A surface that mixes exposed aromatic rings, uncovered backbone and charges of both signs poses an awkward problem: a partner must cover the nonpolar patches without stranding the polar groups between them. The surface here belongs to a protein-disulfide isomerase from Marinifilaceae, possibly a single domain of it, and the partner is an antibody Fv. All structures are models, and computation rather than experiment decides whether a replacement strengthens, weakens or maintains binding.

Target sequence: MKKIFITLLAIIATTTLFAQDDYQGSLLKNGDQIPNFSVLTLDGNEFVISDLKGKVVLINFFATWCGPCMKELPEVESQLWPKFKNENFAMISIGREHTKEQLLEFNKKKGFTFPIAPDSKREVYAKFASQYIPRNFIVDKTGKIIWQGVGFNQKELDHMMKVIQENL

Starting Fv: VH: EVQLVESGGVLVKPGGSLKLSCAASGFIFEVEVLSWVRQTPEKRLEWVATIYPKGDKIYYTDDVKGRFTVSRDNARNNLFLQMSHLRSEDTGIYYCSRDNVDGGKSFWGRGTTLTVSS VL: DIQMTQSPTSLSVSVGETVTITCRISENAGQFLAWYQQKEGKSPQLLVYAVEFLVDGVPSRFSGSGSGTQYSLKINSLQSEDFGNYYCQHSLVNSLTFGGGTKVEIK

Folding the sequences together gives this model.
């Protein structure tokens, strides 16, 4: 009887820590298991999230018409991807509401080297959030979301890189 | 091309009821967050309601709670606003919108005019 | 409840003048601050989103800026097609809030 009450209090306390994110459009909380999904990268490779247990994973959502996204992705290319691409790390940038053809043309101009995939019907994005981009999720080696954010500035990027580094 | 076409605005007496419709095309309706916004005769913009893709999350401005009901038909790409207990301060142009502030994809219809007057 | 105060309420200006419209909000808006333009007889059109980003096709004479609780829309060298009403807007998942509007009219 006494042990059961202590366990219930701890569970309730941990679940209330994540309620704030609901008003920024996230459907997930830190500590949640990452939803299953797979996408086909522009190179024709399949990115299957469940195959990436054992690695730290960055999942980025963007659109080519998104101004903050267009500030973020060049910094990911210059600062984040080179630092981690040869580590126990994987990433995917998912173009919400874009076709493969649109993203190929976009990346022909931009030259980003990290993996990019289409989400033309918003089906993958809809598992993570209801609205707003850029949006990032960092997943630890067990498949658990350990960080998420919406919007972009250099302070956010620095924080993301620190989280990745600390969990490799 | 994105289109949002509102209809159903008319002259109604105070205490009356009315249903507004919004027909959508040119985008994937079933994944979008949609809103009703009204513009008063004084040109103020007032948010009325927002409905999420599955219709499972719905928010209203306090002023209309209990009087207005928003709904969506994802199979037919229609958004609705059922209004009851109408007041003179509900007078205005009613727009349906796809509000996407994060990517510059916001789109508003041409509006439909509701007049609530004796 | 979120309060937004937009100023000035109106401006009487000539073509070629520079206009600044200010929006104060009761909490930190982050990137969820936008500006709409409404020309006479038309529906509102998104002009600036995420504080500073212009919608495609919007002339570079428009610029948005700000942080925290205060934001501005600037129109450099105003053109005849720029007359109309301007609104700031803040978004949350559960609400939208608009400023009271600014009428920009020909002197």
């Amino acid at each position: 009887m006494k042990k059961i009450f202590i366990t219930l209090l701890a569970i309730i306390a941990t679940t209330t820590l994540f309620a704030q994110d609901d008003y920024q459009g996230s459907l997930l909380k830190n500590g949640d298991q990452i939803p299953n999904f797979s996408v086909l990268t522009l190179d024709g490779n399949e990115f299957v999230i469940s195959d990436l247990k054992g690695k730290v994973v960055l999942i980025n959502f963007f659109a080519t018409w998104c101004g903050p996204c267009m500030k973020e992705l060049p910094e990911v290319e210059s600062q984040l991807w080179p630092k981690f691409k040869n580590e126990n790390f994987a990433m995917i940038s998912i173009g919400r509401e874009h076709t493969k053809e649109q993203l190929l043309e976009f990346n022909k101009k931009k030259g980003f080297t990290f993996p990019i995939a289409p989400d033309s019907k918003r089906e993958v994005y809809a598992k993570f959030a209801s609205q707003y981009i850029p949006r990032n999720f960092i997943v630890d080696k067990t498949g658990k979301i350990i960080w998420q954010g919406v919007g972009f500035n250099q302070k956010e990027l620095d924080h993301m890189m620190k989280v990745i580094q600390e969990n490799l | 091309e994105v289109q949002l076409v509102e209809s159903g605005g008319v002259l109604v007496k105070p205490g009356g009821s009315l249903k507004l419709s919004c027909a959508a095309s040119g985008f994937i309706f079933e994944v979008e967050v949609l809103s009703w916004v009204r513009q008063t005769p004084e040109k103020r913009l007032e948010w009325v309601a927002t409905i999420y893709p599955k219709g499972d999350k719905i928010y209203y401005t306090d002023d209309v709670k209990g009087r207005f009901t928003v709904s969506r038909d994802n199979a037919r790409n229609n958004l609705f606003l059922q209004m009851s207990h109408l007041r003179s301060e509900d007078t205005g142009i009613y727009y349906c919108s796809r509000d996407n502030v994060d990517g510059g994809k916001s789109f508003w219809g041409r509006g439909t005019t509701l007049t609530v007057s004796s | 409840d979120i309060q937004m105060t937009q100023s000035p309420t109106s401006l009487s200006v000539s073509v070629g003048e520079t206009v600044t419209i200010t929006c104060r909000i009761s909490e930190n808006a982050g990137q969820f601050l936008a500006w709409y333009q409404q020309k006479e007889g038309k529906s509102p059109q998104l002009l600036v989103y995420a504080v500073e980003f212009l919608v495609d096709g919007v002339p570079s004479r428009f610029s948005g800026s700000g942080s925290g609780t205060q934001y501005s829309l600037k129109i450099n060298s105003l053109q005849s097609e720029d007359f109309g009403n301007y609104y700031c807007q803040h978004s949350l998942v559960n609400s939208l809030t608009f400023g009271g509007g600014t009428k920009v009219e020909i002197k």

Antibody residues are marked HC or LC for heavy or light chain and numbered sequentially along each; residues with no chain label are the target's. Each step modifies the parent, the best design so far.

The first step changes HC Asp99 to Glu in CDR-H3, and the rank is essentially unchanged. Asp only grazes Gln131, and the longer Glu grazes Tyr132 as well without forming a firm contact. The parent stays.

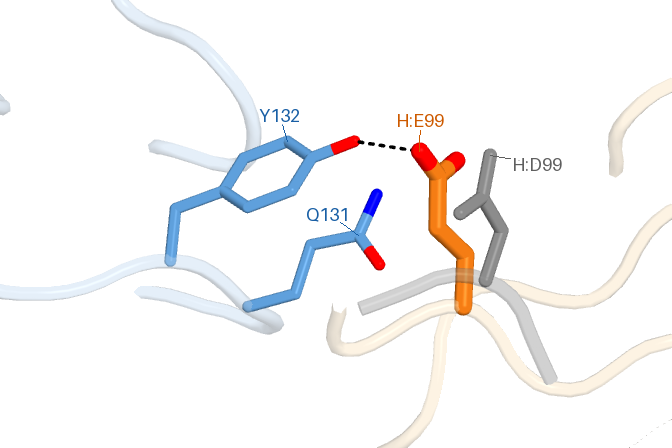
HC Asp99 to Glu near Gln131 and Tyr132, with the old binder laid onto the new pose, the old side chain gray, the new one orange and target residues blue. Each close-up shows one of several predicted models, with close polar atoms joined by dashes; the discussion ignores those that don't recur across predictions.

Pairing HC Asp102 to Gly in CDR-H3 with LC Leu92 to Ile in CDR-L3 also ranks level with the parent, which is kept. Gly gives up a salt bridge to Arg96 and hydrogen bonds to the backbone of Tyr132 and Ile133. Meanwhile LC Ile92 gains a backbone hydrogen bond to Gln24, and LC Ser91 bonds to Tyr132, though contacts with Tyr23 and Pro68 lapse. Gains may offset losses.

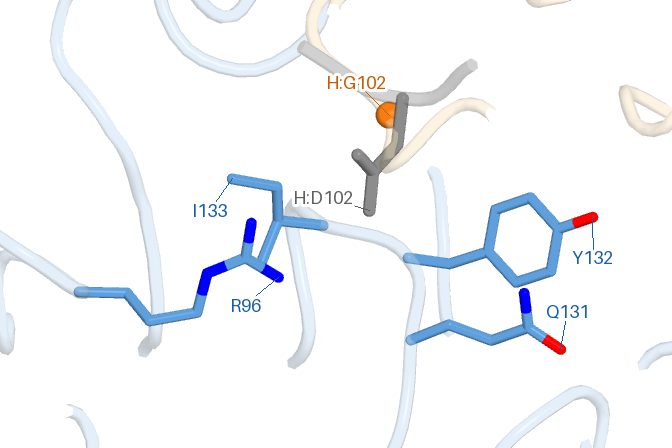
HC Asp102 to Gly, with Arg96, Tyr132 and Ile133.

LC Tyr49 to Phe, a framework replacement, is predicted to impair binding and is dropped. Tyr hydrogen-bonds to the backbone of Trp65 and Gly67 and rests against Gly67; Phe scarcely reaches either. Since only a hydroxyl is removed, those bonds probably hold the ring in place.

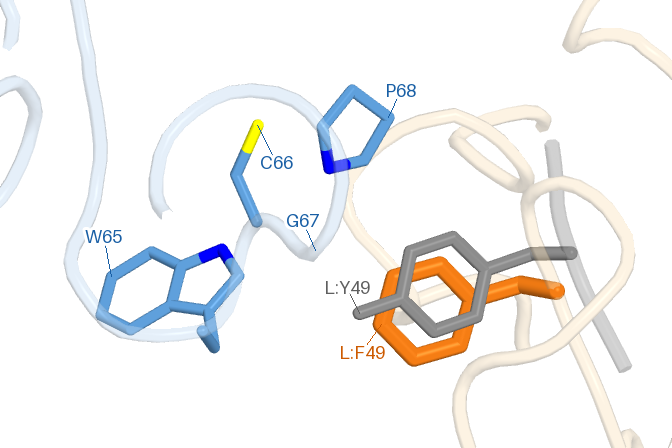
LC Tyr49 to Phe beside Trp65 and Gly67.

With HC Asp102 to Val, the design ranks lower and is set aside. Val lies against Tyr132 but loses the salt bridge and backbone bonds. Elsewhere, LC Val93 lets go of Tyr23, and HC Arg98 approaches the like charges of Arg96 and Arg122. This short, branched side chain apparently offers too little in exchange.

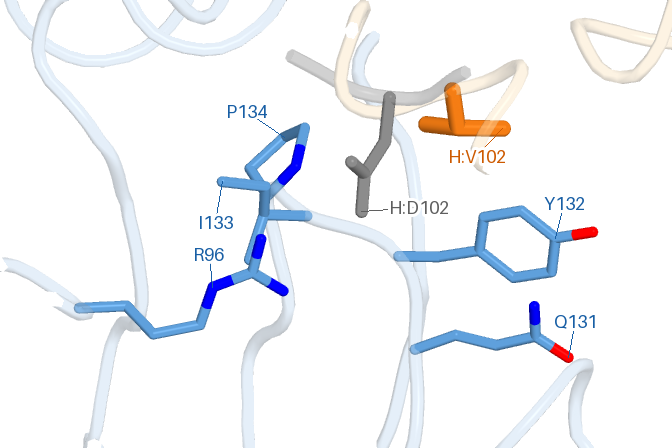
HC Asp102 to Val, with Arg96, Tyr132 and Ile133.

HC Gly104 to Pro, in CDR-H3, is predicted to stabilize the complex and gives a new parent. Gly has no steady contact, whereas Pro packs against Trp65, taking over from HC Lys105. Proline's ring suits an indole face and may also stiffen the loop. The gain comes despite HC Arg98 nearing Arg122.

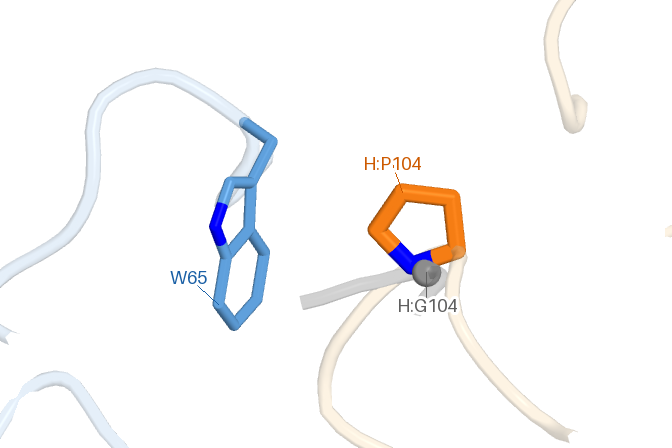
HC Gly104 to Pro beside Trp65.

The next step combines HC Val33 to Leu in CDR-H1 with HC Lys105 to Phe in CDR-H3; it ranks worse and is discarded. Phe reaches Trp65 and Glu97, where this parent's Lys has no steady contact. However, Leu keeps only Gln131 of Val's contacts with Ser130 and Gln131, and HC Ile28 leaves Lys121. Neither replacement can be singled out as the cause.

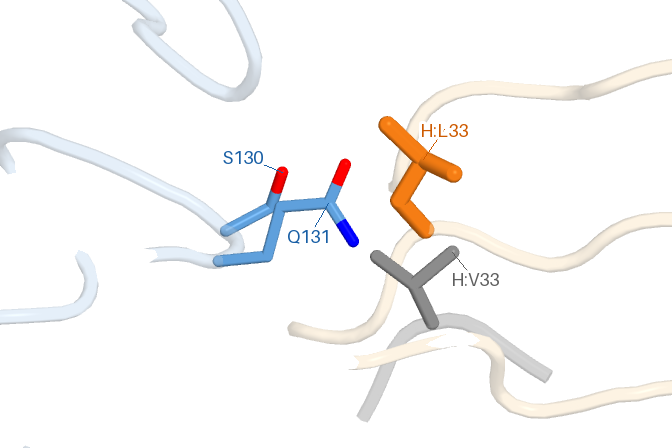
HC Val33 to Leu, with Ser130 and Gln131.

After LC Tyr49 to Asp, the Fv is expected to be a much weaker binder, so Tyr stays. The bonds to the Trp65 and Gly67 backbone vanish and nothing steady replaces them. Asp is probably too short, and its carboxylate cannot donate a hydrogen bond to a backbone carbonyl.

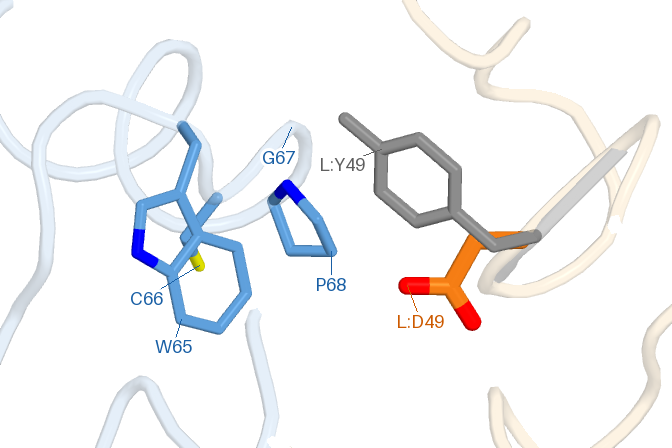
LC Tyr49 to Asp beside Trp65 and Gly67.

HC Asp102 to Leu ranks higher and is carried forward. In this parent, Asp touches Tyr132 and bonds to the Ile133 backbone but no longer pairs with Arg96. Leu keeps only the Tyr132 contact. Trading an unpaired charge for a nonpolar group plausibly lowers the cost of shedding water. Val's failure may reflect its shorter reach or the salt bridge its parent still had; the contacts cannot decide.

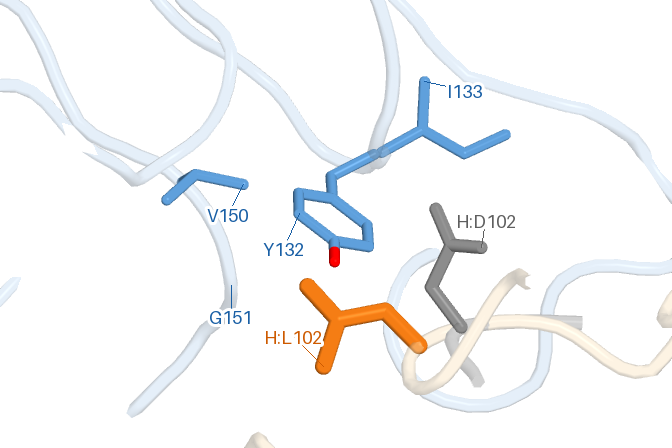
HC Asp102 to Leu, with Tyr132, Ile133 and Val150.

Changing LC Gln31 to Ser in CDR-L1 is predicted to destabilize the complex, and the parent stands. Gln hydrogen-bonds to the backbone of Phe152. Ser, also polar, makes no steady contact, presumably because it cannot span the gap.

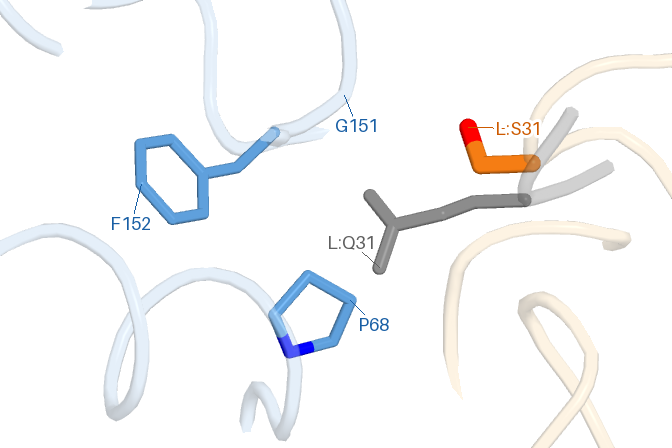
LC Gln31 to Ser near Gly151 and Phe152.

Together, HC Tyr52 to Phe in CDR-H2 and LC Phe32 to Ser in CDR-L1 rank far worse and are rejected. In the parent, the Tyr lies against Leu27 and Ser130, and the Phe against Gln24, Tyr132 and Val150. The variant cannot be placed reliably on the target. Removing a whole ring is the more drastic change, but the two effects are not separated.

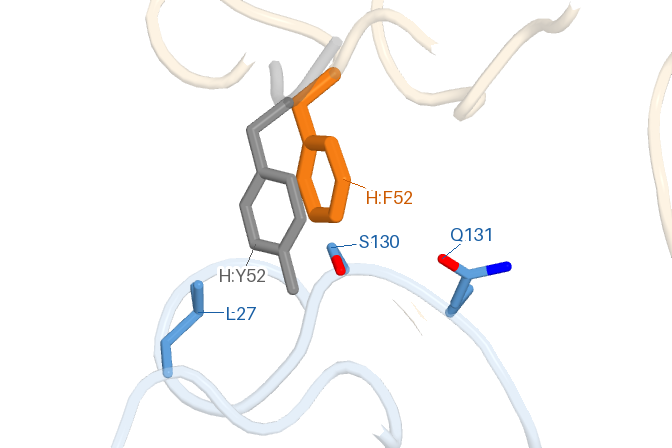
HC Tyr52 to Phe, with Leu27, Ser130 and Gln131.

LC Phe53 to Met, in CDR-L2, ranks lower and is not kept. Both side chains cover Gly67, Pro68 and Lys71 on a target helix, so the contacts do not explain the difference. A rigid, flat ring may fit there better than a flexible chain.

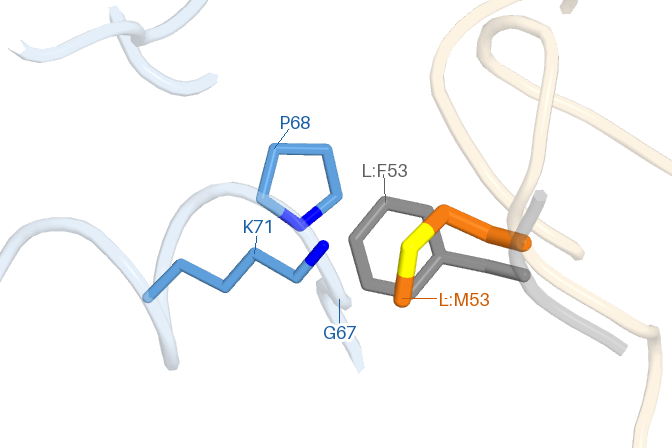
LC Phe53 to Met against Gly67, Pro68 and Lys71.

The combination of HC Val31 to Pro in CDR-H1 and LC Ser91 to Phe in CDR-L3 is predicted to impair binding, leaving the parent in place. Pro touches Arg122 as Val does, and Phe packs on Tyr132, which Ser only brushes. Yet LC Leu92 loses its contact with Tyr23, and LC Val93 its backbone bond to that residue. The added bulk may displace CDR-L3, though Pro could share the blame.

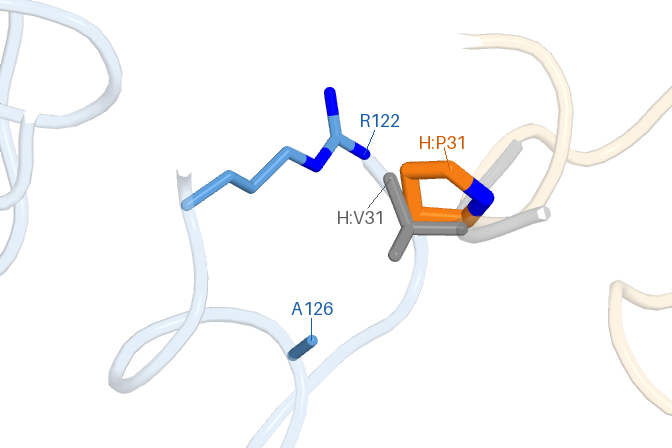
HC Val31 to Pro near Arg122 and Ala126.

HC Lys105 to Tyr with LC Tyr49 to Leu ranks far lower and is abandoned. In this parent the Lys lies on Trp65, next to the backbone that LC Tyr49 binds; the variant has no dependable pose. The other replacements of LC Tyr49 make Leu a likely culprit, without clearing HC Tyr105.

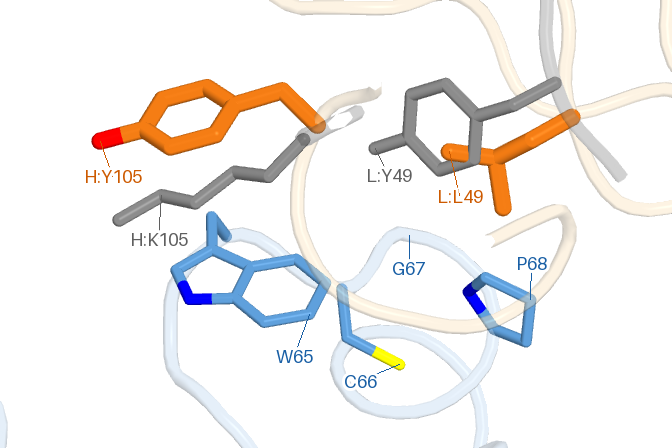
LC Tyr49 to Leu and HC Lys105 to Tyr, with Trp65, Gly67 and Pro68.

LC Ala50 to Thr, in CDR-L2, is expected to give a weaker binder, so Ala remains. Both touch Pro68, and no lost contact accounts for the result. The spot may be too snug for a branched, partly polar group.

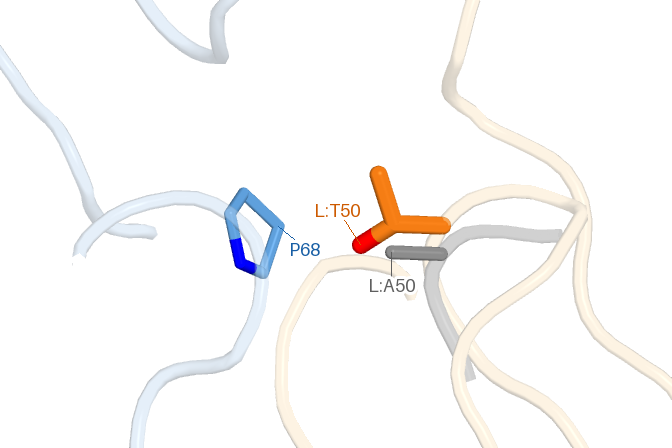
LC Ala50 to Thr beside Pro68.

LC Phe53 to Ser is predicted to destabilize the complex severely and is discarded. The ring covering Gly67, Pro68 and Lys71 is gone, and no convincing pose emerges. Taken with the smaller penalty for Met, this suggests a need for nonpolar bulk, preferably aromatic.

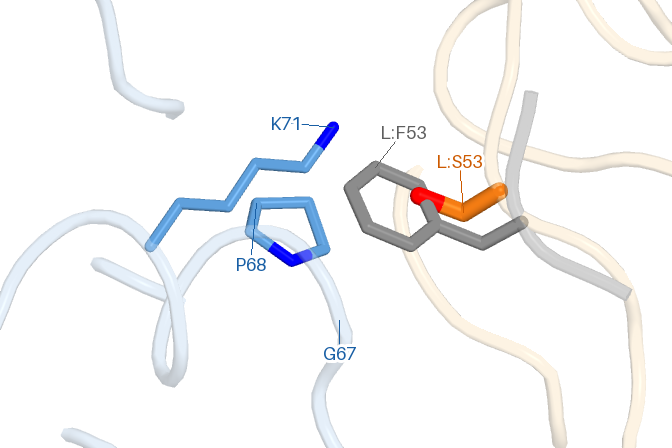
LC Phe53 to Ser, with Gly67, Pro68 and Lys71.

With LC Tyr49 to Thr, the design ranks worse and the parent is retained. Thr offers a hydroxyl but makes no steady contact with Trp65 or Gly67. Phe keeps the ring and Thr a hydroxyl, so the position appears to need both, the ring carrying the donor out to the backbone.

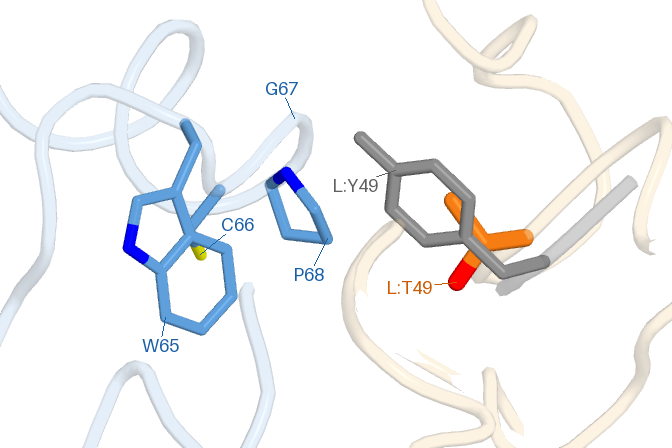
LC Tyr49 to Thr beside Trp65 and Gly67.

HC Val31 to Asn, made with HC Asn100 to Glu in CDR-H3, is predicted to improve binding and yields a new parent. HC Asn31 keeps the contact with Arg122 and adds a backbone hydrogen bond to it. HC Glu100 packs against Trp65 and forms a salt bridge with Arg96, where the old Asn only skims Trp65 and Tyr132. This gives Arg96 the acidic partner it has lacked, although the credit cannot be divided between the replacements.

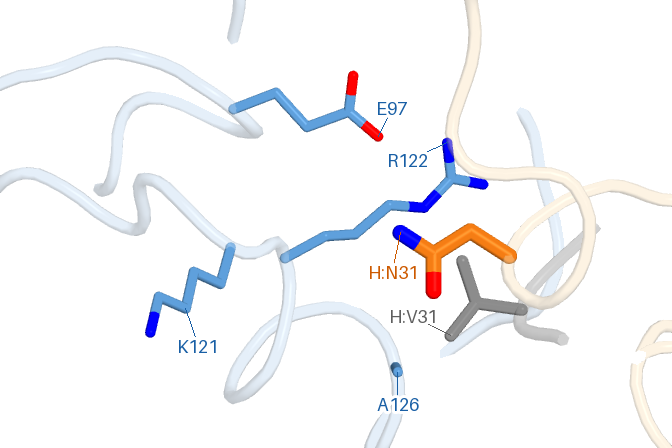
HC Val31 to Asn, with Glu97, Lys121 and Arg122.

This design is the best overall. It carries HC Asn31, Glu100, Leu102 and Pro104, ranks far above the start, and has a confidently predicted interface.

Final Fv: VH: EVQLVESGGVLVKPGGSLKLSCAASGFIFENEVLSWVRQTPEKRLEWVATIYPKGDKIYYTDDVKGRFTVSRDNARNNLFLQMSHLRSEDTGIYYCSRDEVLGPKSFWGRGTTLTVSS VL: DIQMTQSPTSLSVSVGETVTITCRISENAGQFLAWYQQKEGKSPQLLVYAVEFLVDGVPSRFSGSGSGTQYSLKINSLQSEDFGNYYCQHSLVNSLTFGGGTKVEIK

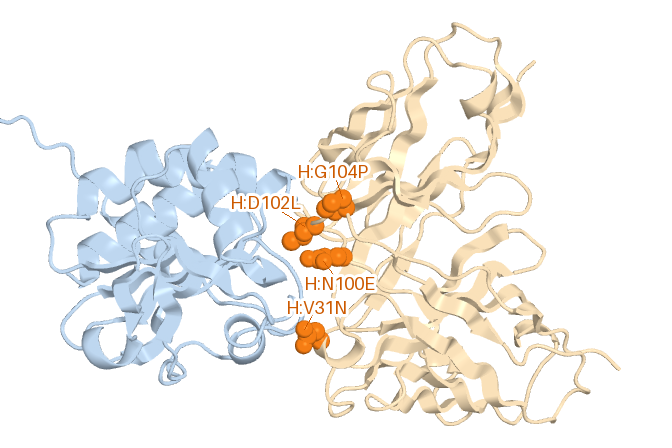
The final complex, with the target pale blue, the binder pale orange and side chains that differ from the start as orange spheres.

The predictions favor a binder that covers this target's nonpolar patches closely and reaches its exposed backbone. Around Trp65, Gly67 and Pro68, that means Tyr at LC 49, a small Ala at LC 50, an aromatic ring at LC 53 and Pro at HC 104. Tyr132 is best served by Leu at HC 102, alongside LC Phe32, while the Phe152 backbone calls for the long polar side chain of LC Gln31. The favored design also sets acids against basic residues, HC Glu100 at Arg96, HC Glu32 at Arg122 and LC Glu52 at Lys71, with HC Asn31 bonding to Arg122, though none of these is tested alone.

The predictions disfavor shortening side chains that reach the backbone, removing the light chain's contact rings, enlarging LC Ala50 and placing Val at HC 102. Added bulk that comes with a lost hold on Tyr23 or Lys121 is also suspect: a new contact is of little use if existing ones give way.